The target was an SH3 domain-containing protein from Paracoccaceae.

Target sequence: MSASAVMAEVTTPQPGTQERGDILDAVRVMVGYDLGGPIEFTGVGLQIENGFGFVQATATRPGGLAINIDETPLVLRDGISPDFIDGTSVQAFITQAGGDWYVHAYAVGATDVWWIGDPYCTDYAAFLPEQAC

Starting antibody Fv, numbered sequentially along each chain: VH: DVQLQESGPSLVKPSQTLSLTCSVTGDSITSQLWSWIRKFPGNRLEYMGYVLKSGKAKYNPSLKSRISITRDTSKNQYYLDLNSVTTEDTATYYCANFFGVYWGQGTLVTVSA VL: DIVLTQSPATLSVTPGNSVSLSCRASQSIKLFLHWYQQKSHESPRLLIKYASILASGIPSRFRGRGRGTRFRLSINSVETEDFGMYFCQQLNEFPFTFGGGTKLEIK

Predicted complex (target, then binder):
Amino acid sequence: MSASAVMAEVTTPQPGTQERGDILDAVRVMVGYDLGGPIEFTGVGLQIENGFGFVQATATRPGGLAINIDETPLVLRDGISPDFIDGTSVQAFITQAGGDWYVHAYAVGATDVWWIGDPYCTDYAAFLPEQAC
Amino acid sequence: DVQLQESGPSLVKPSQTLSLTCSVTGDSITSQLWSWIRKFPGNRLEYMGYVLKSGKAKYNPSLKSRISITRDTSKNQYYLDLNSVTTEDTATYYCANFFGVYWGQGTLVTVSA
Amino acid sequence: DIVLTQSPATLSVTPGNSVSLSCRASQSIKLFLHWYQQKSHESPRLLIKYASILASGIPSRFRGRGRGTRFRLSINSVETEDFGMYFCQQLNEFPFTFGGGTKLEIK
Repeated sequence: MSASAVMAEVTTPQPGTQERGDILDAVRVMVGYDLGGPIEFTGVGLQIENGFGFVQATATRPGGLAINIDETPLVLRDGISPDFIDGTSVQAFITQAGGDWYVHAYAVGATDVWWIGDPYCTDYAAFLPEQAC
Repeated sequence: DVQLQESGPSLVKPSQTLSLTCSVTGDSITSQLWSWIRKFPGNRLEYMGYVLKSGKAKYNPSLKSRISITRDTSKNQYYLDLNSVTTEDTATYYCANFFGVYWGQGTLVTVSA
Repeated sequence: DIVLTQSPATLSVTPGNSVSLSCRASQSIKLFLHWYQQKSHESPRLLIKYASILASGIPSRFRGRGRGTRFRLSINSVETEDFGMYFCQQLNEFPFTFGGGTKLEIK
């Protein structure tokens, strides 16, 4: 008796593909609420498996220019002290439905392991350090 | 195409358990997050809860000890059990995916003596 | 729980005219707001995701805008098929509550 030897694998959509562009666009819309536009991403880590995914990136202005946190909506609109913002790091959990990618949750400049526990450690475990869950 | 269909009784007596099934076709139940939502007379919608990818569920605190959401991956179905119902539980019950992209047709459940 | 308040409760309009519906959240939900249409005897249909993004297959006469706590749905040149209920839902914080709805009816 042989069961299928093919296991579901985490994959990384390559730069230039439609799927990668669609995912990063969905995340960019959400991150724009926090940082204002325009936004580019650098240092992109993108992993997907079976319609679930995790994005890690650094947000910049065009040309890779650093974003001045003090001038962002996080600080000016929302009153969050820059001391509680760890740069412009981005972490996002994404899920595919109806051919589109949806942002389940995200954080900008997180200073803690905001995703620990349920639902993210269980639903996105394939993308997360085993020790942290 | 993904399709959802609710099934179960249309009439339940007070103090009994309301049990519904959502049958999913066109996608694996494990590739989505799935919800139960109900619409009361008067058009008020209530999010009841959802089942996580792991099979665990989260429940609206308003229903906490009365609600159970489970699934059977081999049948590609997930279920709602609502205990100790009253006439205030009369509603149209919907299964839907987490993001509201897919909805079942809805099933009216009346709680009446 | 985050409370979503929709206004007006009922909106009467002559086909061809434009309307705007309001949804207000009791605390910031960032962009985590969906709009649904529900016609008589039908299931809800997703119109707008994340406050302003048109869902697949939805006519461009629908437009969403807003962020934080104040959101609006606009319908340019209302068609007879548009009459029915409109609901907002927040997806920022569980439980993912709905607004009380706006009924769009013929004037």

All structures and binding changes described here were computed predictions, not measurements.

## Candidate 1

Heavy p.Ser31Pro was paired with heavy p.Tyr102Lys. The serine had grazed target Asn50, Phe52 and Gln96, and the tyrosine had hydrogen-bonded to the backbone of target Gly98. Predicted binding was greatly reduced against the starting design, which remained the reference. No reliable pose emerged to show which mutation was responsible.

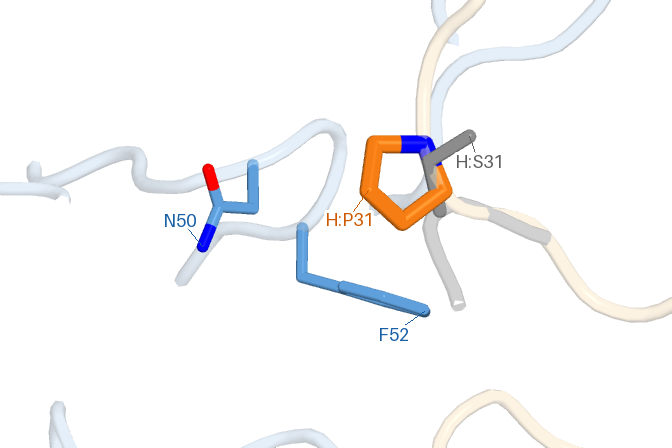
Heavy p.Ser31Pro near target Asn50 and Phe52, with the old side chain gray, the new one orange and target residues blue. These views use one predicted model apiece and draw its polar contacts as dashes; the text counts only contacts that most of the models share.

## Candidate 2

This candidate combined heavy p.Lys53Arg with light p.Lys49Gly and p.Tyr50Trp. Heavy Lys53 had contacted target Phe52 and Asp123. Light Lys49 had formed a salt bridge with target Asp100, and light Tyr50 had lain against target Met30, Tyr102 and Val103. A much weaker binder was expected. Its placement was uncertain, but losing the salt bridge or enlarging a closely packed ring may have hurt.

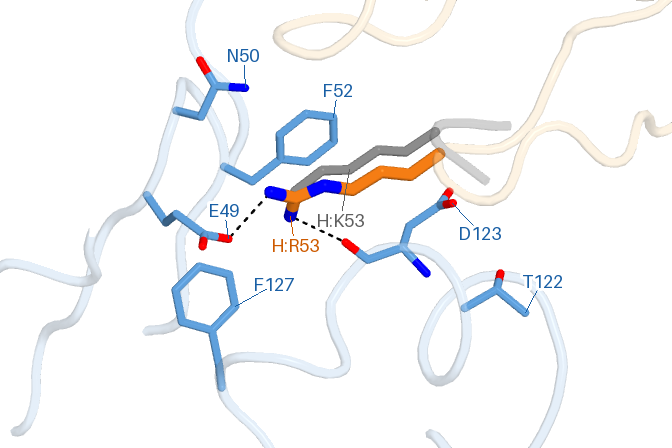
Heavy p.Lys53Arg among target Glu49, Phe52 and Asp123.

## Candidate 3

Heavy p.Lys53Tyr and p.Phe99Leu replaced the lysine beside target Phe52 and Asp123 and a ring resting against target Thr95, Tyr102 and His104. Predicted binding was sharply reduced. The complex could not be modelled reliably, though leucine may fit those aromatic neighbours less well than a flat ring.

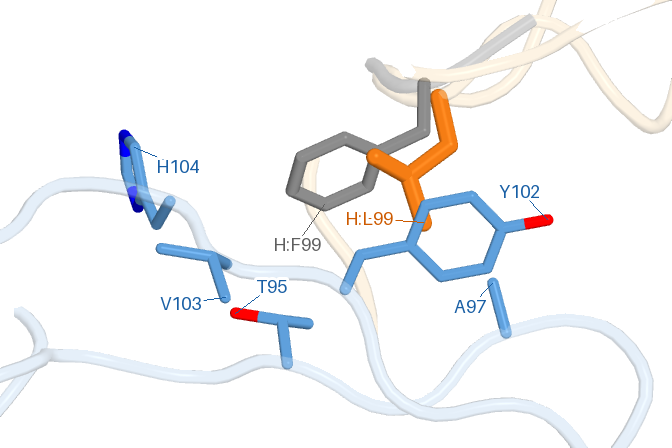
Heavy p.Phe99Leu, overlaid on the reference pose, with target Thr95, Tyr102 and His104.

## Candidate 4

Heavy p.Val101Tyr came with light p.Leu31Phe. The valine had touched target Ala97 and Tyr102, and the leucine target Val29, Met30 and Tyr33. This was expected to be a far weaker binder. No dependable structure resulted, so crowding by the larger rings was only a possibility.

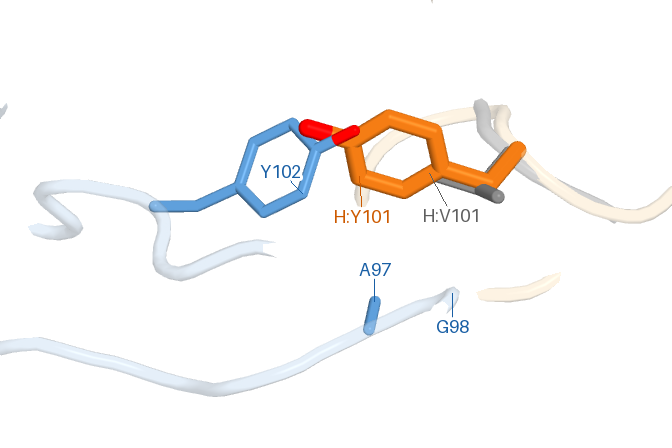
Heavy p.Val101Tyr, overlaid on the reference pose, with target Ala97, Gly98 and Tyr102.

## Candidate 5

Light p.Ile29Val and p.Ala55Gln altered residues that had made no consistent contact with the target. Predicted binding was improved, and this candidate became the reference. Light Gln55 and Lys49 now hydrogen-bonded to target Tyr102, while light Phe32 gained packing against target Val103. Glutamine probably helped by reaching a polar group that alanine could not, although an indirect contribution from the valine remained possible.

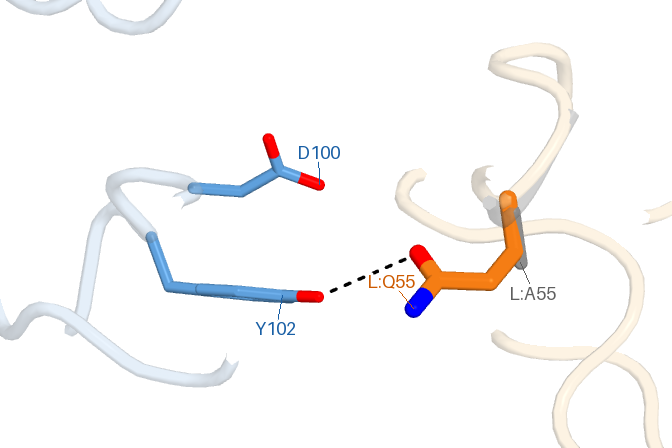
Light p.Ala55Gln beside target Asp100 and Tyr102.

## Candidate 6

The heavy chain received p.Leu52Tyr, p.Phe99Leu and p.Val101Ile. Its Leu52 had covered target Pro119 and Asp123, while its Phe99 and Val101 had both met target Tyr102. Predicted binding was greatly reduced. With no trustworthy pose, the effects could not be separated.

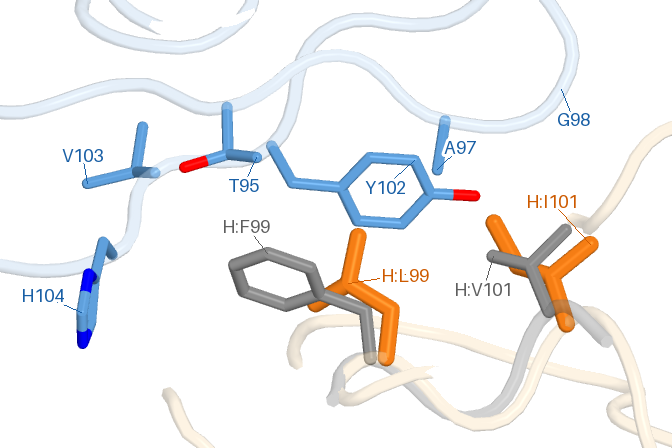
Heavy p.Phe99Leu and p.Val101Ile, overlaid on the reference pose, with target Ala97, Tyr102 and His104.

## Candidate 7

Light p.Ser28Pro and p.Phe32Tyr changed a serine hydrogen-bonded to target Tyr33 and a ring nestled among target Met30, Val103, His104 and Tyr106. The result was expected to be a weaker binder. Proline, lacking a hydroxyl, only brushed target Tyr33. The new tyrosine hydrogen-bonded to the backbone of target Val103 but lost packing there and on target His104. The added bond apparently did not repay these losses.

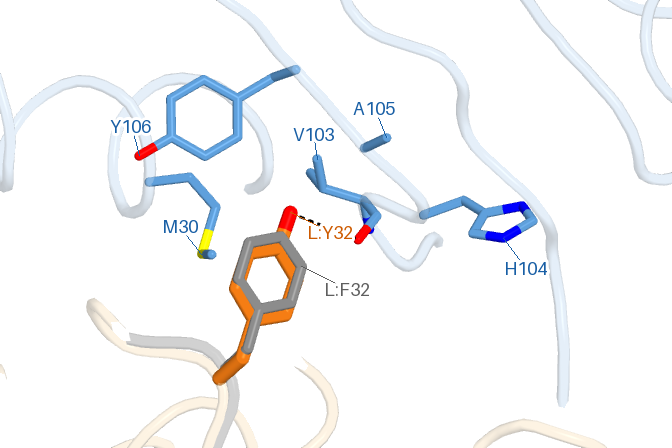
Light p.Phe32Tyr among target Met30, Val103, His104 and Tyr106.

## Candidate 8

Heavy p.Ser31Asp accompanied heavy p.Phe99Leu. The serine had leaned on target Asn50, and the phenylalanine on target Thr95, Tyr102 and His104. A much weaker binder was predicted, with no clear pose. Repeated losses with heavy Leu99 suggested that the ring mattered, although that mutation was never tried alone.

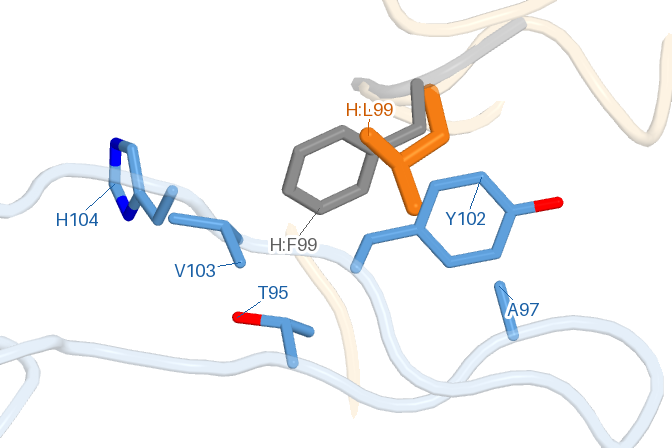
Heavy p.Phe99Leu, overlaid on the reference pose, near target Thr95, Tyr102 and His104.

## Candidate 9

Heavy p.Ser54Gln was combined with light p.Ser28Trp. The heavy serine had skimmed target Thr122 and Asp123, and the light serine had hydrogen-bonded to target Tyr33. Predicted binding was strongly reduced. The new contacts were unresolved, but as in candidate 7, losing the hydroxyl of light Ser28 may have contributed.

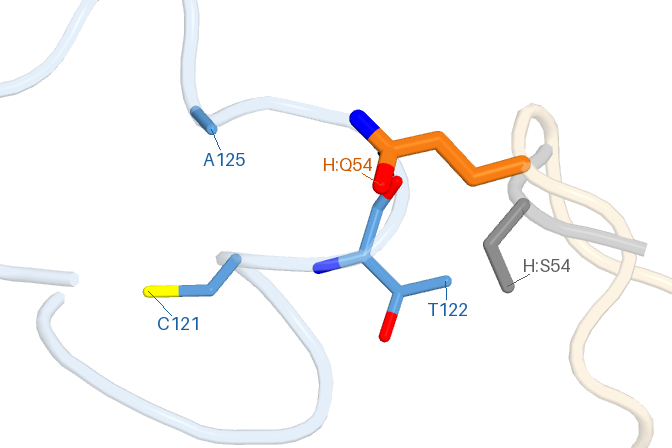
Heavy p.Ser54Gln near target Cys121, Thr122 and Ala125.

## Candidate 10

Heavy p.Lys53Arg was joined by heavy p.Lys58Tyr. The first lysine had contacted target Phe52 and Asp123, while the second had no lasting target partner. Expected to be a stronger binder, this candidate became the reference. Heavy Arg53 kept the old contacts, adding a salt bridge with target Glu49 and a hydrogen bond to the backbone of target Asp123. Heavy Tyr58 only grazed target Asp118 and Pro119.

Arginine's longer reach and broad charged group probably explained the gain. If so, the loss in candidate 2 more likely came from its light-chain mutations.

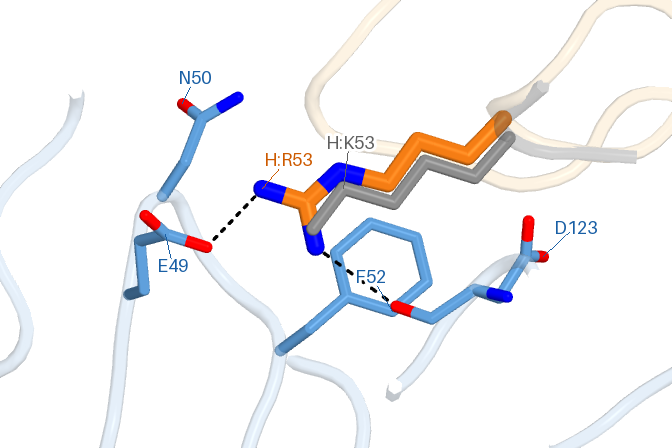
Heavy p.Lys53Arg with target Glu49, Asn50, Phe52 and Asp123.

## Candidate 11

The mutations were heavy p.Thr30Ser, p.Gln32Trp and p.Arg53His. The threonine's backbone had hydrogen-bonded to target Asn50, the glutamine had bonded to the backbone of target Gln96, and the arginine had engaged target Glu49, Phe52 and Asp123. Predicted binding was greatly reduced, and no credible pose was found. Histidine, shorter and mostly neutral, seemed unlikely to preserve the salt bridge, and tryptophan may have been too bulky.

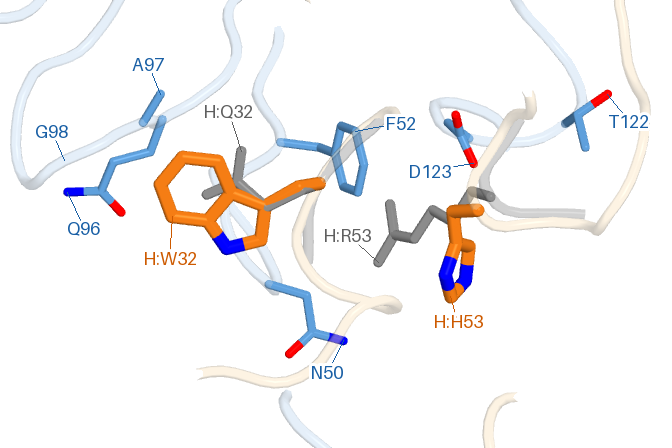
Heavy p.Arg53His and p.Gln32Trp with target Phe52, Gln96 and Asp123.

## Candidate 12

Heavy p.Lys56Ser, p.Tyr58Leu and p.Phe98Leu each shrank a side chain. The lysine had formed a salt bridge with target Asp118, the tyrosine had brushed target Asp118 and Pro119, and the phenylalanine had rested on target His104. Predicted binding was improved, making this the reference.

Heavy Ser56 made no regular contact and heavy Leu98 scarcely reached target His104, but heavy Leu58 settled against target Pro119. Heavy Leu52 gained packing on target Asp118 and Thr122, as did heavy Leu33 on target Asp123. A closer fit here may have outweighed the lost salt bridge, though no single mutation could be credited.

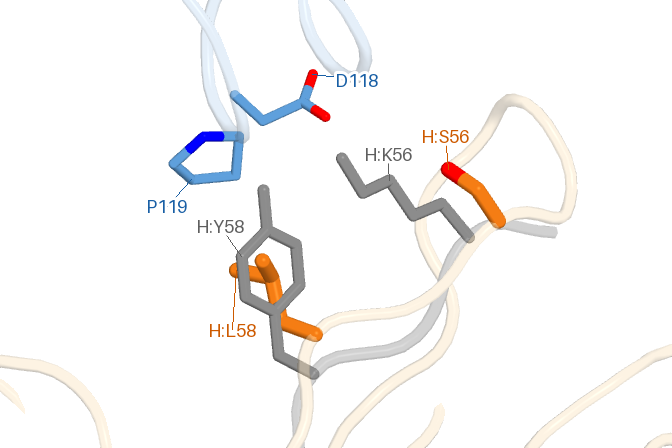
Heavy p.Tyr58Leu and p.Lys56Ser beside target Asp118 and Pro119.

## Candidate 13

Heavy p.Ser54Tyr came with light p.Phe32Arg. The serine had lightly touched target Thr122, and the phenylalanine had sat among target Met30, Val103, His104 and Tyr106. A far weaker binder was expected. The tyrosine met target Thr122 and Asp123, while the arginine traded the ring's packing for hydrogen bonds to the backbone of target Val103 and His104. Light Lys30 also lost contact with target Tyr106. Placing a charge in this largely nonpolar patch was plausibly costly.

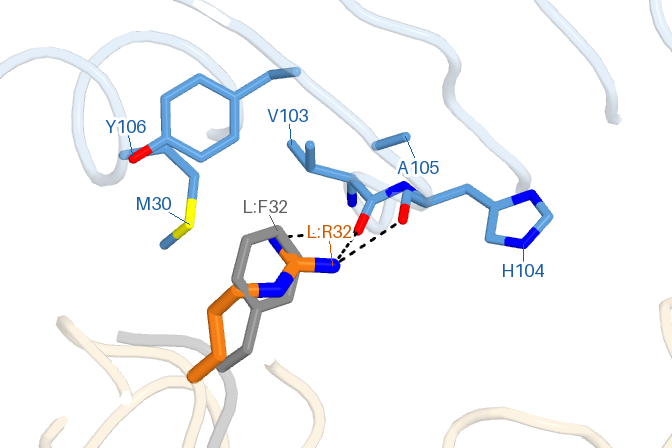
Light p.Phe32Arg among target Met30, Val103, His104 and Tyr106.

## Candidate 14

Heavy p.Leu52Val and p.Phe99Gly were combined with light p.Leu31Ser. Heavy Leu52 had spanned target Asp118, Pro119, Thr122 and Asp123. Heavy Phe99 had met target Thr95, Tyr102 and His104, and light Leu31 target Val29, Met30 and Tyr33. Predicted binding was severely reduced. The pose was uncertain, but trimming these side chains probably removed too much hydrophobic contact.

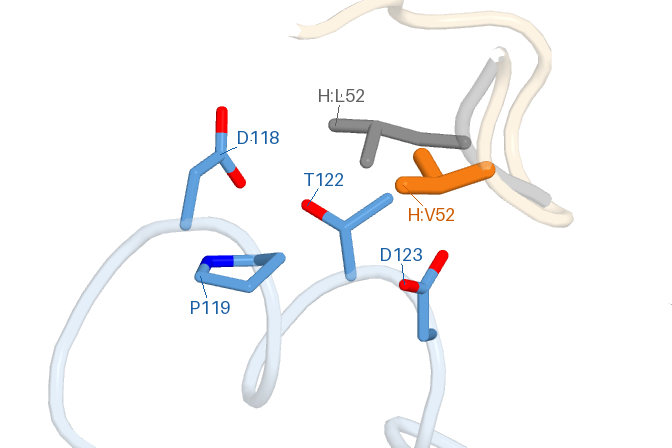
Heavy p.Leu52Val, overlaid on the reference pose, with target Asp118, Pro119, Thr122 and Asp123.

## Candidate 15

Heavy p.Thr30Trp and p.Arg53Val replaced the threonine hydrogen-bonded to target Asn50 and the arginine engaging target Glu49, Phe52 and Asp123. This was expected to be a much weaker binder. Tryptophan lay against target Val6 instead. Valine still met target Phe52 and Asp123 but could not form the salt bridge, and heavy Leu52 lost its packing on target Asp118. Nonpolar contact seemed a poor substitute for the lost polar bonds.

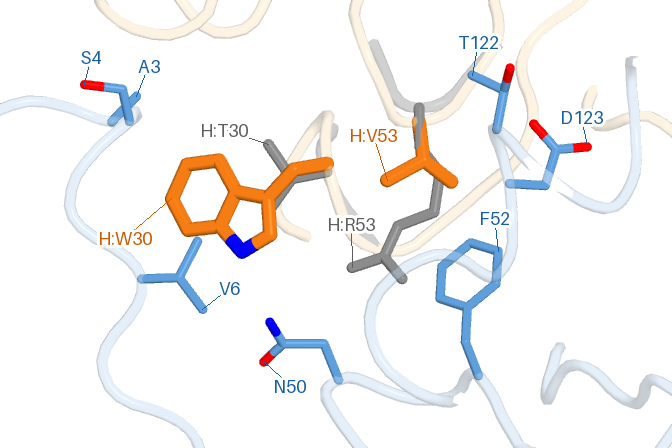
Heavy p.Arg53Val and p.Thr30Trp with target Val6, Asn50, Phe52 and Asp123.

## Candidate 16

Heavy p.Arg53Lys and p.Tyr102Ala accompanied light p.Ile53Val. The arginine had paired with target Glu49, the tyrosine had contacted target Ala97 and Gly98, and the isoleucine had rested on target Val29. Predicted binding was greatly reduced. Lysine did not keep the salt bridge, alanine made no stable contact, and valine hardly reached target Val29.

Heavy Gln32 also lost its bond to target Gln96, and heavy Leu52 its packing on target Asp118. New packing by heavy Ser31 and Leu98 apparently could not compensate.

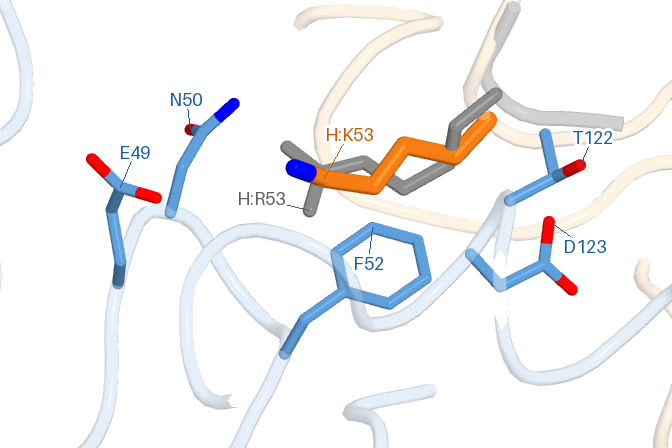
Heavy p.Arg53Lys near target Glu49, Phe52 and Asp123.

## Final design

Candidate 12 was the best overall and was expected to be a much stronger binder than the starting design. It carried light p.Ile29Val and p.Ala55Gln with heavy p.Lys53Arg, p.Lys56Ser, p.Lys58Leu and p.Phe98Leu.

Final sequence: VH: DVQLQESGPSLVKPSQTLSLTCSVTGDSITSQLWSWIRKFPGNRLEYMGYVLRSGSALYNPSLKSRISITRDTSKNQYYLDLNSVTTEDTATYYCANLFGVYWGQGTLVTVSA VL: DIVLTQSPATLSVTPGNSVSLSCRASQSVKLFLHWYQQKSHESPRLLIKYASILQSGIPSRFRGRGRGTRFRLSINSVETEDFGMYFCQQLNEFPFTFGGGTKLEIK

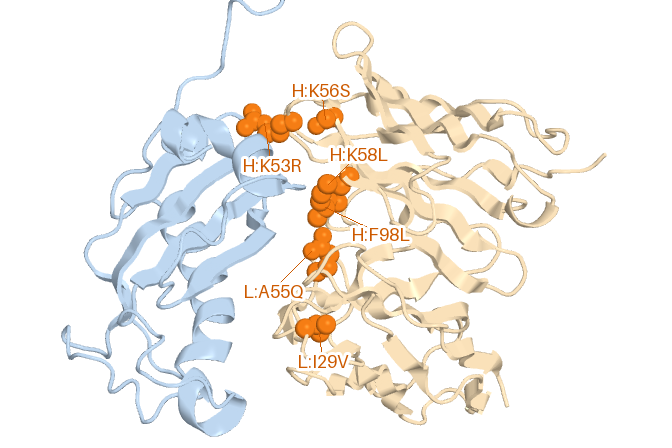
The final complex, with the target pale blue, the binder pale orange and side chains that differ from the start as orange spheres.

## What the predictions favored

On the heavy chain, the predictions favored arginine at 53 to reach target Glu49, phenylalanine at 99 against target Tyr102 and His104, and leucines at 52 and 58 around target Pro119. Heavy Thr30, Gln32 and Tyr102 supplied hydrogen bonds, whereas the salt bridge from heavy position 56 appeared dispensable.

On the light chain, they favored hydrophobic or aromatic residues at 31, 32 and 50 around target Met30, with serine at 28 for target Tyr33, lysine at 49 for target Asp100 and glutamine at 55 for target Tyr102.

Because mutations always came in groups, these preferences were inferences. The main changes to avoid appeared to be shrinking heavy Phe99, replacing heavy Arg53, heavy Tyr102 or light Ser28, and exchanging the packing of light Phe32 for hydrogen bonds.